# Reading a nanobody interface on an MD-2-related protein

A leucine on a strand of the target sits among several side chains from the starting nanobody's CDR1 and CDR2 loops. The target is an MD-2-related lipid-recognition domain-containing protein from Sophophora, and the binder is a 122-residue VHH.

Target sequence: MRYKFVLWLLFATIVGLVESKNDFEMQFENFTCSTDDDKGIFIQEFKCGLSKNLKRRTFSMEFMLKQTLNDHDFFMTIVLPRPNMRMDFVLLNLTTDGCQLLANKNQVPLMHMGRSLVERYSNLPKQCPFETGITYYIRGFRMDLSLIPAVEMETPVKVVLGYQRKHLTLVRGHLVARVQRTVTGGKKSKV

Starting binder: EVQLVESGGGVVQPGRSLRLSCAASGFTISSYFVHWVRQAPGKGLEWIGNIAFFGGLNYNPSLKSLVTISRDDSTNTLYLQMNSLRAEDTAIYYCARPRGRLEPDAEYLDYWGKGTLVTVSS

Here is the predicted structure of the unmutated complex.
């Protein structure tokens, strides 16, 4: 992680994200999941949710497959709700090869870091395929904003992510979160 | 010194297309939400859209079918492609950015170019 953390800091410096101390935290407010596999071709069971500990909200998800999944895409859309403009601003909208993501190869820095962070909370394989008969999971995941530089404002955040194959969404998560000031955090001015 | 310089404006006939450029200096364009805004004669400012620092595109719903925003990070340049131009698209077109790197809203735009005039007439 130290080498990857240094690379992430270099990326953040290039885009100007490291200039201030991070006095903000990410609080998960809701996490729901769904599948479009209505015929039950791929998904045997899945579930997700947030921890009950309100001071340390974490998210978890689990799924089990009916058949081996040899390839898939990962998708993620991050939006910032703007009610005063009656729209959501898209911060990120990506789709990437799921097998390369599992192996953490050829990923943009944000996804490379995200895959590394999820590893400790999960039993996801490091390469395709996903096998049938295994309960795959992410358990107790928490985003530590101390690893993400200078978030300069409080804002709601919505994330939609999941796995799909061709036109079928196999697992979809809807995460609602809020970036908010810590109780003890200081404030850095925008200048 | 932060600077934004728009170019590509001029007189065009209705139905034609036009691409505007915004050359940025003094900052890295991919570190900000960078916006296009226009002002028609005698009217207020109208937000066209923006590109987020991670590349997400956001448009005024009333203009979404007519415009495309793009960014070339290697030249530090923002673009506005306009198609099927109409007389009502006559305006001064500005690019602008907020003071803060993560600020998404157009109401906080502190740095503006001088604008480029687009006149749509037959």
């Amino acid at each position: 992680m130290r080498y990857k953390f240094v690379l992430w800091l270099l990326f953040a410096t290039i885009v100007g994200l490291v200039e201030s101390k991070n006095d903000f935290e990410m609080q998960f407010e809701n996490f729901t999941c769904s599948t479009d596999d209505d015929k039950g071709i791929f998904i045997q069971e899945f579930k997700c949710g947030l921890s009950k500990n309100l001071k340390r909200r974490t998210f978890s998800m689990e799924f089990m497959l009916k058949q081996t999944l040899n390839d898939h895409d990962f998708f993620m859309t991050i939006v910032l709700p703007r009610p005063n403009m009656r729209m959501d601003f898209v911060l990120l909208n990506l789709t990437t090869d799921g097998c390369q993501l599992l192996a953490n190869k050829n990923q943009v820095p944000l996804m490379h870091m995200g895959r590394s962070l999820v590893e400790r909370y999960s039993n996801l394989p490091k390469q395709c395929p996903f096998e049938t008969g295994i309960t795959y999971y992410i358990r107790g995941f928490r985003m530590d904003l101390s690893l993400i530089p200078a978030v300069e404002m409080e804002t709601p955040v919505k994330v939609v992510l999941g796995y799909q194959r061709k036109h079928l969404t196999l697992v979809r998560g809807h995460l609602v979160a809020r970036v908010q000031r810590t109780v003890t955090g200081g404030k850095k001015s925008k200048v | 010194e932060v600077q934004l310089v728009e170019s590509g404006g001029g007189v065009v006939q209705p139905g034609r297309s036009l691409r505007l450029s915004c050359a940025a200096s003094g900052f890295t364009i991919s570190s900000y939400f960078v916006h296009w805004v226009r002002q028609a004669p005698g009217k207020g400012l109208e937000w066209i859209g923006n590109i987020a620092f991670f590349g997400g595109l956001n448009y005024n719903p009333s203009l979404k079918s007519l415009v495309t925003i793009s960014r070339d990070d290697s030249t530090n340049t923002l673009y506005l492609q306009m198609n099927s131009l109409r007389a009502e698209d006559t305006a001064i077109y500005y690019c602008a950015r907020p003071r803060g790197r993560l600020e998404p809203d157009a109401e906080y735009l502190d740095y503006w170019g001088k604008g480029t005039l687009v006149t749509v007439s037959s």

That leucine is target L91, met by binder F33, A52, F53 and F54. Nearby, binder framework residue W47 rests on target M85, M87 and F89, while D105 in CDR3 forms a salt bridge with target R82. Numbering runs sequentially along each chain and follows no antibody scheme.

All structures and binding outcomes here are computed, and none is measured. Each mutant is made from, and compared with, the best design so far, called the incumbent.

## 1. V34M and F54L

Problem: Does the V34M, F54L mutant represent an improvement in predicted binding?

Solution: Yes, an improvement, and both substitutions are carried forward. In CDR2, leucine 54 meets the same target residues as the phenylalanine it replaces: L91, L92 and L110. Position 34 in CDR1 makes no steady target contact either way. A smaller aliphatic side chain may fit this leucine patch better, but neither substitution can be credited alone.

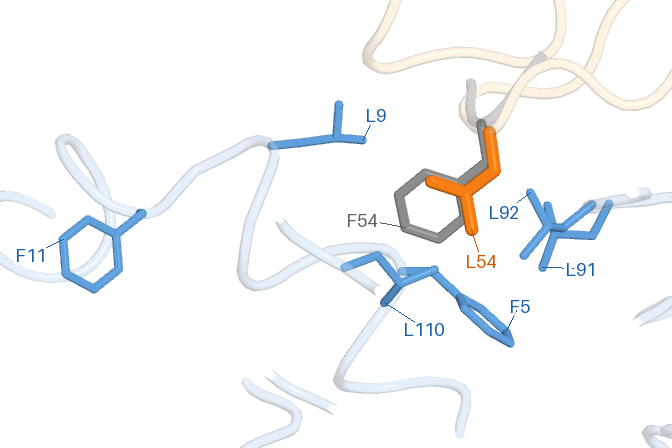
F54L near target L91, L92 and L110, with the old side chain gray, the new one orange and target residues blue. Each close-up shows one of several predicted models, with close polar atoms joined by dashes; a bond that most other predictions lack is treated as absent in the text.

## 2. L57M and R101K

Problem: Is it correct to say that the L57M, R101K mutant outperforms the incumbent?

Solution: No; predicted performance is on par, and the incumbent stays. Before and after, CDR2 position 57 only grazes target V90, and CDR3 position 101 only grazes target E152. Keeping one marginal contact hydrophobic and the other positive probably changes little.

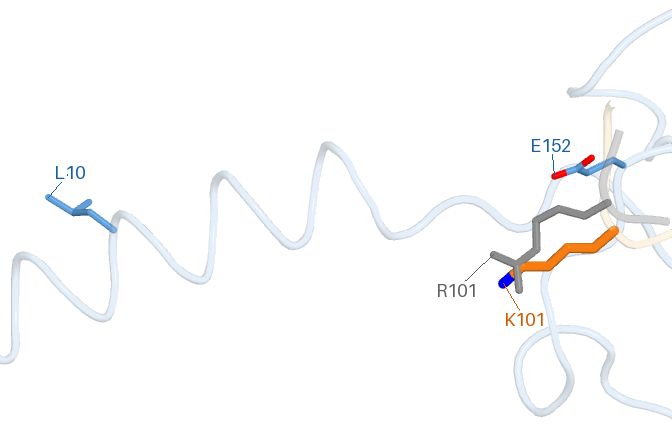
R101K beside target L10 and E152.

## 3. F53N

Problem: How does F53N fare against the target compared with the incumbent?

Solution: It is predicted to fare about equally, and is not kept. Asparagine at this CDR2 position lies against target L91, as phenylalanine does. Since a smaller polar side chain serves as well, the aromatic ring appears dispensable.

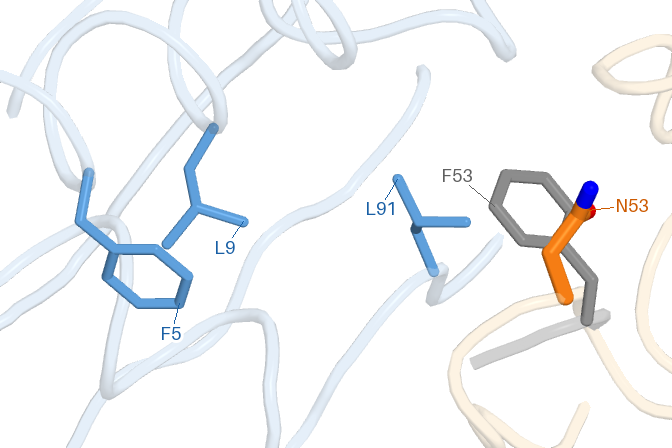
F53N with target F5, L9 and L91.

## 4. A52G and F53Y

Problem: What is the likely effect of A52G with F53Y?

Solution: A large predicted loss in binding. In CDR2, A52 packs against target L91, whereas glycine merely brushes V90 and L91; Y53 keeps its predecessor's L91 contact. Elsewhere, binder W47 loses target M85, binder L102 gains a backbone hydrogen bond to target R82, and binder D105 settles on target M85 and F89. Removing the alanine methyl may loosen both packing and loop, though tyrosine could share the blame.

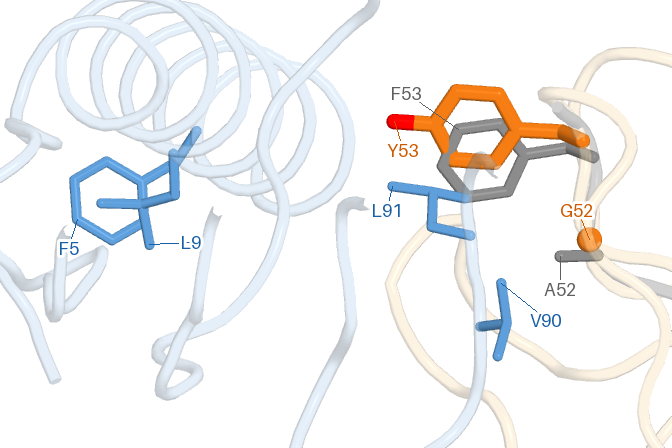
A52G and F53Y near target V90 and L91.

## 5. G56I

Problem: Is G56I expected to be affinity-enhancing or affinity-reducing?

Solution: It is expected to be strongly reducing. G56 in CDR2 makes a backbone-to-backbone hydrogen bond with target L91, and the isoleucine mutant cannot be placed reliably on the target. Such a close approach of two main chains probably leaves little room for a branched side chain.

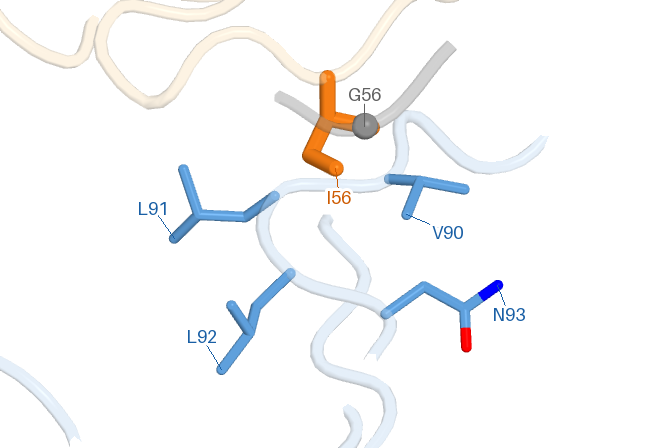
G56I alongside target V90, L91, L92 and N93.

## 6. S30D and G56R

Problem: Does the S30D, G56R mutant represent an improvement in binding?

Solution: No, a large predicted regression. S30 in CDR1 has no lasting target contact, while binder G56 hydrogen-bonds to the backbone of target L91. The mutant yields no trustworthy binding arrangement. Given G56I, the bulky arginine is the likelier cause, although the aspartate's effect is not separated.

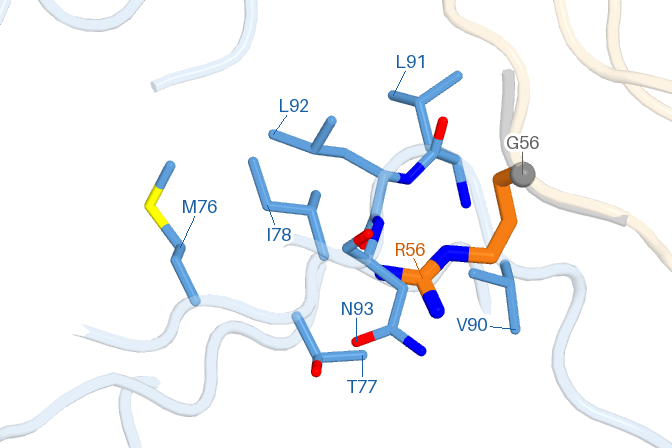
G56R, laid onto the earlier design's pose, near target I78, V90, L91 and N93.

## 7. P104M

Problem: Is it correct to say that P104M outperforms the incumbent?

Solution: No; it is predicted to underperform. Methionine at this CDR3 position touches the same target residues as proline: L80, R82, F89 and M153. Binder W47 loses target M85, but the contacts offer no clear explanation. Proline's ring restricts the backbone and may hold the loop in a useful shape.

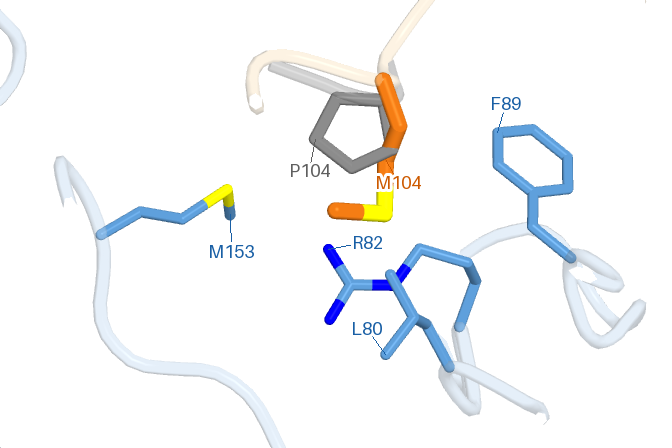
P104M among target L80, R82, F89 and M153.

## 8. L54T

Problem: How does L54T fare compared with the incumbent?

Solution: It fares worse in the prediction. Binder L54 spans target L91, L92 and L110. Threonine gains a hydrogen bond to the L91 backbone but packs against L91 alone. The new bond apparently does not repay the lost hydrophobic coverage.

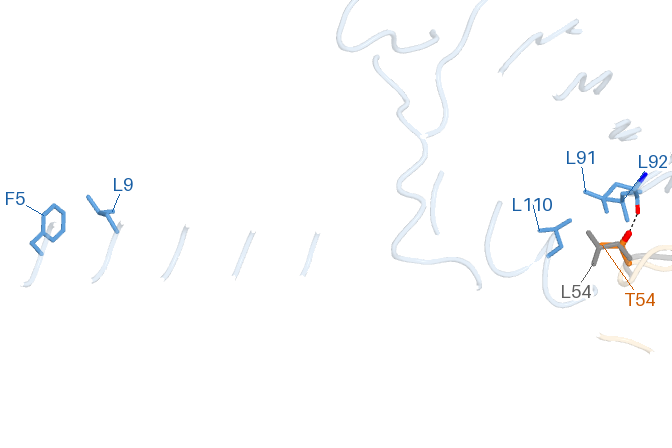
L54T facing target L91, L92 and L110.

## 9. G56D

Problem: What is the likely effect of G56D?

Solution: Likely a large loss in computed binding. The aspartate lies against target V90, L91, L92 and N93, and binder D105 adds packing with target R82, but glycine's backbone hydrogen bond to L91 disappears. Extra contact need not help: here it seems to disrupt the main-chain pairing and put a charge on a mostly nonpolar surface.

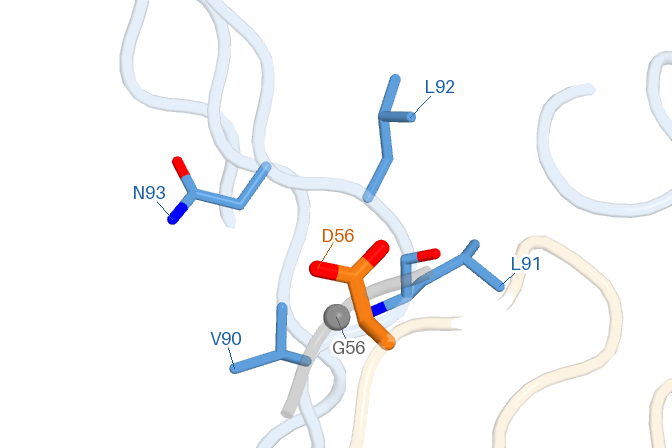
G56D next to target V90, L91, L92 and N93.

## 10. N58F and R101F

Problem: Are N58F and R101F together expected to enhance or reduce affinity?

Solution: They are expected to reduce it sharply. N58 in CDR2 rests on target F89 and V90 and hydrogen-bonds to the V90 backbone, while binder R101 only skims target E152. No dependable complex emerges for the mutant. Phenylalanine lacks asparagine's hydrogen-bonding amide, a plausible cause that cannot be separated from the lost charge at 101.

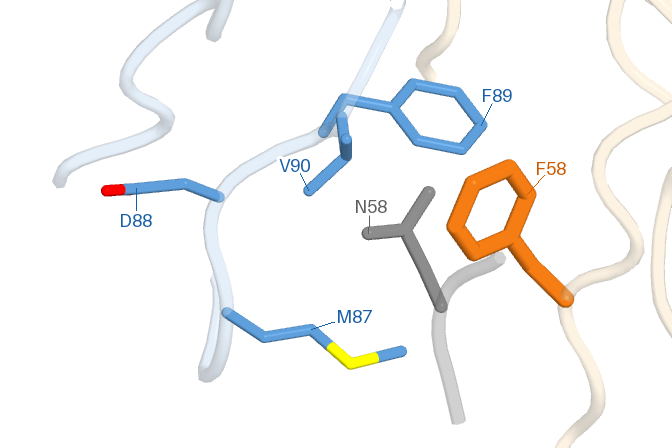
N58F with target M87, D88, F89 and V90.

## 11. L54D

Problem: Does L54D represent an improvement in binding?

Solution: No, a severe predicted regression. Binder L54 nestles against target L91, L92 and L110; with aspartate there, the nanobody finds no convincing placement. Stripping water from a carboxylate is costly, and these leucines presumably offer little in return.

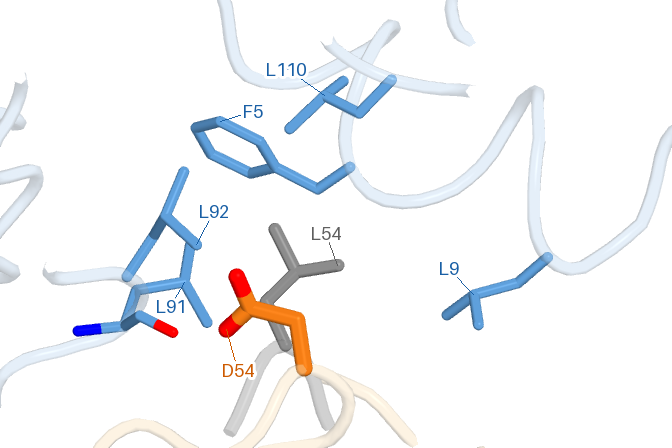
L54D, laid onto the earlier design's pose, beside target L91, L92 and L110.

## 12. D105W

Problem: Is it correct to say that D105W outperforms the incumbent?

Solution: No; its modelled binding is weaker. This CDR3 position trades a salt bridge with target R82 for packing against R82, M85 and F89. Binder W47 also loses target M85, and binder P104 loses R82. The large ring may displace its neighbors while leaving the arginine without an acidic partner.

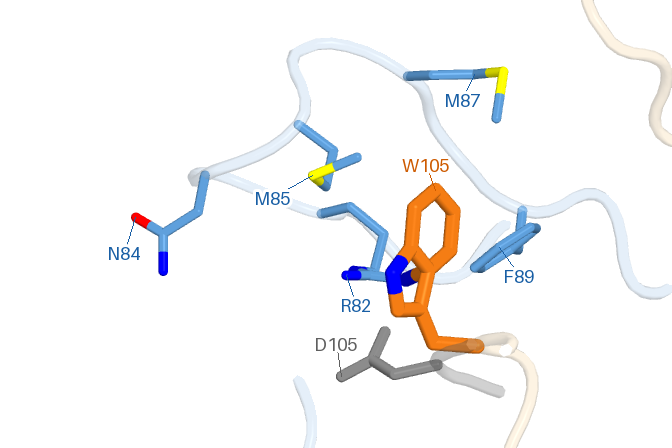
D105W near target R82, M85 and F89.

## 13. F53M and R101W

Problem: How does the F53M, R101W mutant fare compared with the incumbent?

Solution: It is predicted to fare far worse. Binder position 53 stays on target L91, while position 101 exchanges a faint touch on target E152 for packing against P149. Since 53 tolerates asparagine and 101 tolerates lysine, suspicion falls on replacing a positive charge with a bulky ring, though this pair cannot establish that.

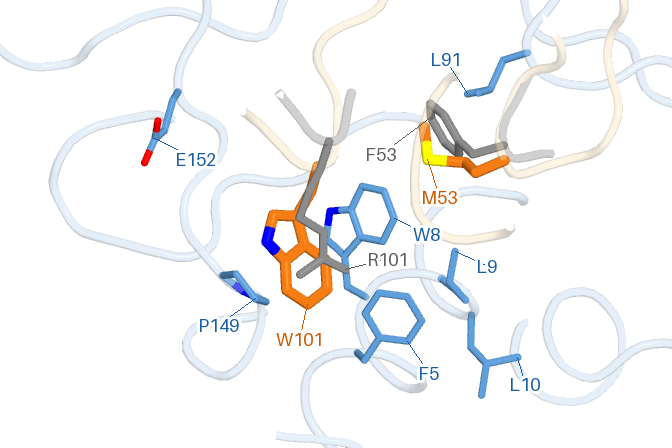
F53M and R101W with target L91, P149 and E152.

## 14. L54K

Problem: What is the likely effect of L54K?

Solution: A large predicted loss in binding. Lysine replaces the leucine that covers target L91, L92 and L110, and the mutant's position on the target becomes uncertain. Together with L54D, this suggests that the hydrophobic patch disfavors charge of either sign.

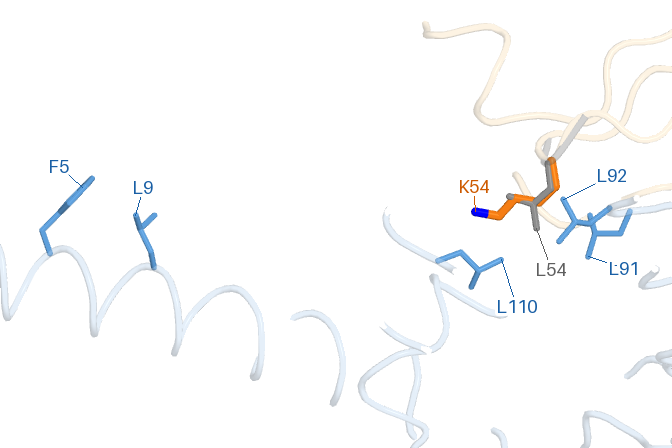
L54K by target L91, L92 and L110.

## 15. L57I and N58Q

Problem: Is L57I with N58Q expected to be affinity-enhancing or affinity-reducing?

Solution: It is expected to be strongly reducing. Binder L57 hardly touches target V90, whereas N58 contacts target F89 and V90 and bonds to the V90 backbone. The mutant gives no reliable pose. Glutamine's extra methylene may carry the amide out of position, or isoleucine's branching may disturb CDR2. Even conservative substitutions can be costly.

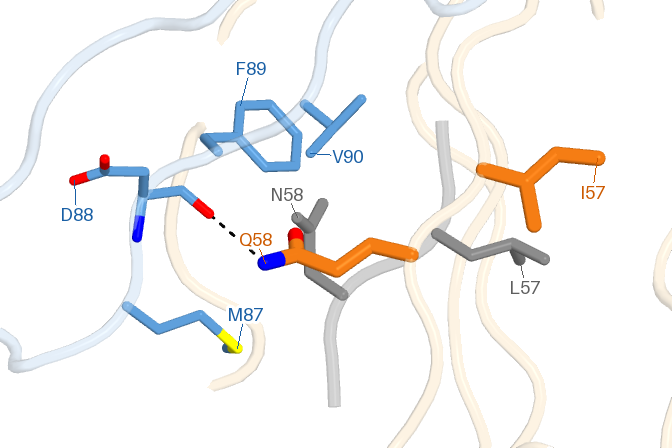
L57I and N58Q near target M87, F89 and V90.

## 16. G100Y

Problem: Does G100Y represent an improvement in binding?

Solution: Yes, a predicted improvement, and this mutant becomes the incumbent. G100 in CDR3 scarcely reaches target E152, while tyrosine packs against E152 and M153. Binder N58 gains target M87 and binder R101 gains target A150, though binder W47 loses M85. The salt bridge to target R82 passes from binder D105 to E103. The ring probably helps by covering unused surface, and the rearranged contacts may contribute.

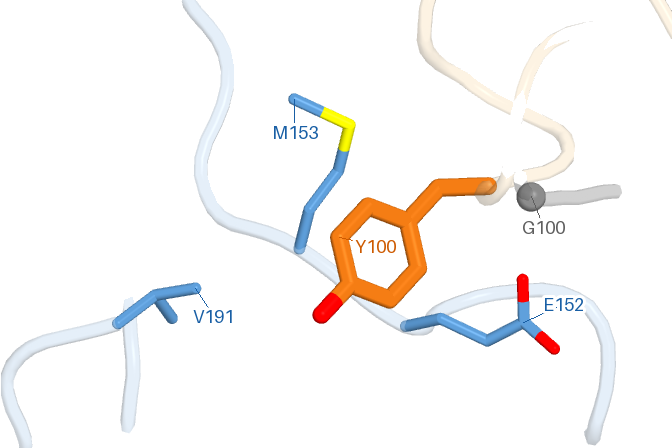
G100Y beside target E152 and M153.

## 17. F33N and P104D

Problem: Is it correct to say that the F33N, P104D mutant outperforms the incumbent?

Solution: No; it is predicted to underperform by a wide margin, and the incumbent stays. F33 in CDR1 sits on target L80 and L91, and P104 in CDR3 on target L80, R82 and F89. The mutant has no well-defined binding mode. Both substitutions put polar groups at largely hydrophobic contacts, so either or both could be responsible.

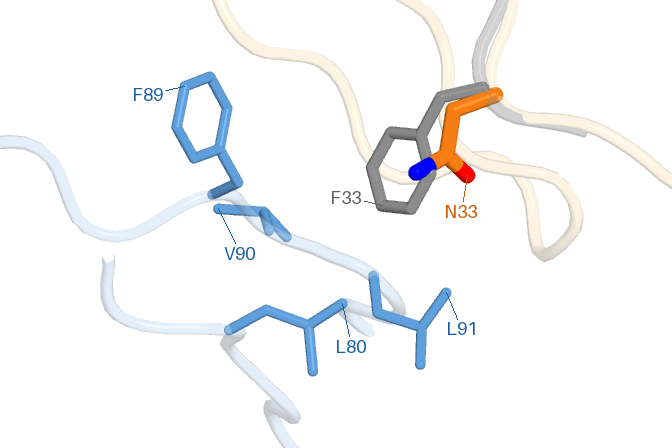
F33N, laid onto the earlier design's pose, near target L80, F89 and L91.

## The best design

The best design is mutant 16, carrying V34M, F54L and G100Y. Its predicted binding is far better than that of the starting design, and its interface is modelled with moderate confidence.

Final binder: EVQLVESGGGVVQPGRSLRLSCAASGFTISSYFMHWVRQAPGKGLEWIGNIAFLGGLNYNPSLKSLVTISRDDSTNTLYLQMNSLRAEDTAIYYCARPRYRLEPDAEYLDYWGKGTLVTVSS

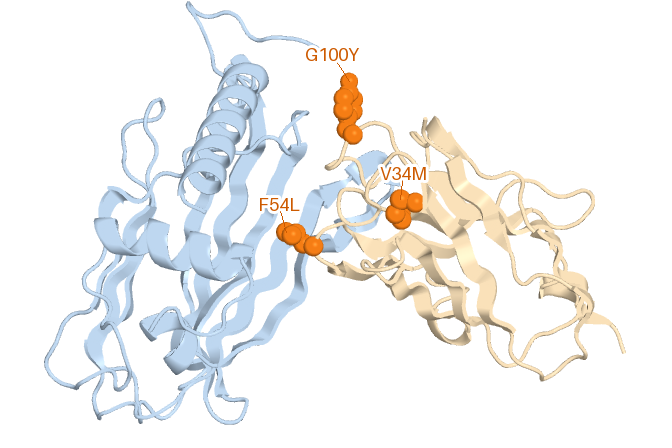
The whole final complex, with the target pale blue, the binder pale orange and side chains that differ from the start as orange spheres.

## What this target wants from a binder

The predictions favor a CDR2 that lies close along the target strand from F89 to L92. Binder position 54 does best with a hydrophobic side chain such as leucine, spanning target L91, L92 and L110; threonine is worse, and either charge is far worse. Glycine is favored at binder position 56, where the backbones pair. Binder A52, N58 and F33 are worth keeping, although that evidence comes from paired substitutions. Position 53 accepts asparagine, and 57 accepts methionine.

In CDR3, the predictions favor tyrosine at 100 against target E152 and M153, proline at 104 against target L80, R82 and F89, and an acidic partner for R82, supplied by E103 in the best design. Binder R101 forms a salt bridge with target E152 in that design, so a positive residue is the safer choice there.

The substitutions to avoid, on these predictions, are those that put charge on the leucine patch or any of the tested side chains at the backbone pairing. Added bulk is favored at binder position 100, where it reaches new surface, and disfavored at 104 and 105, where it replaces a loop proline or a salt bridge.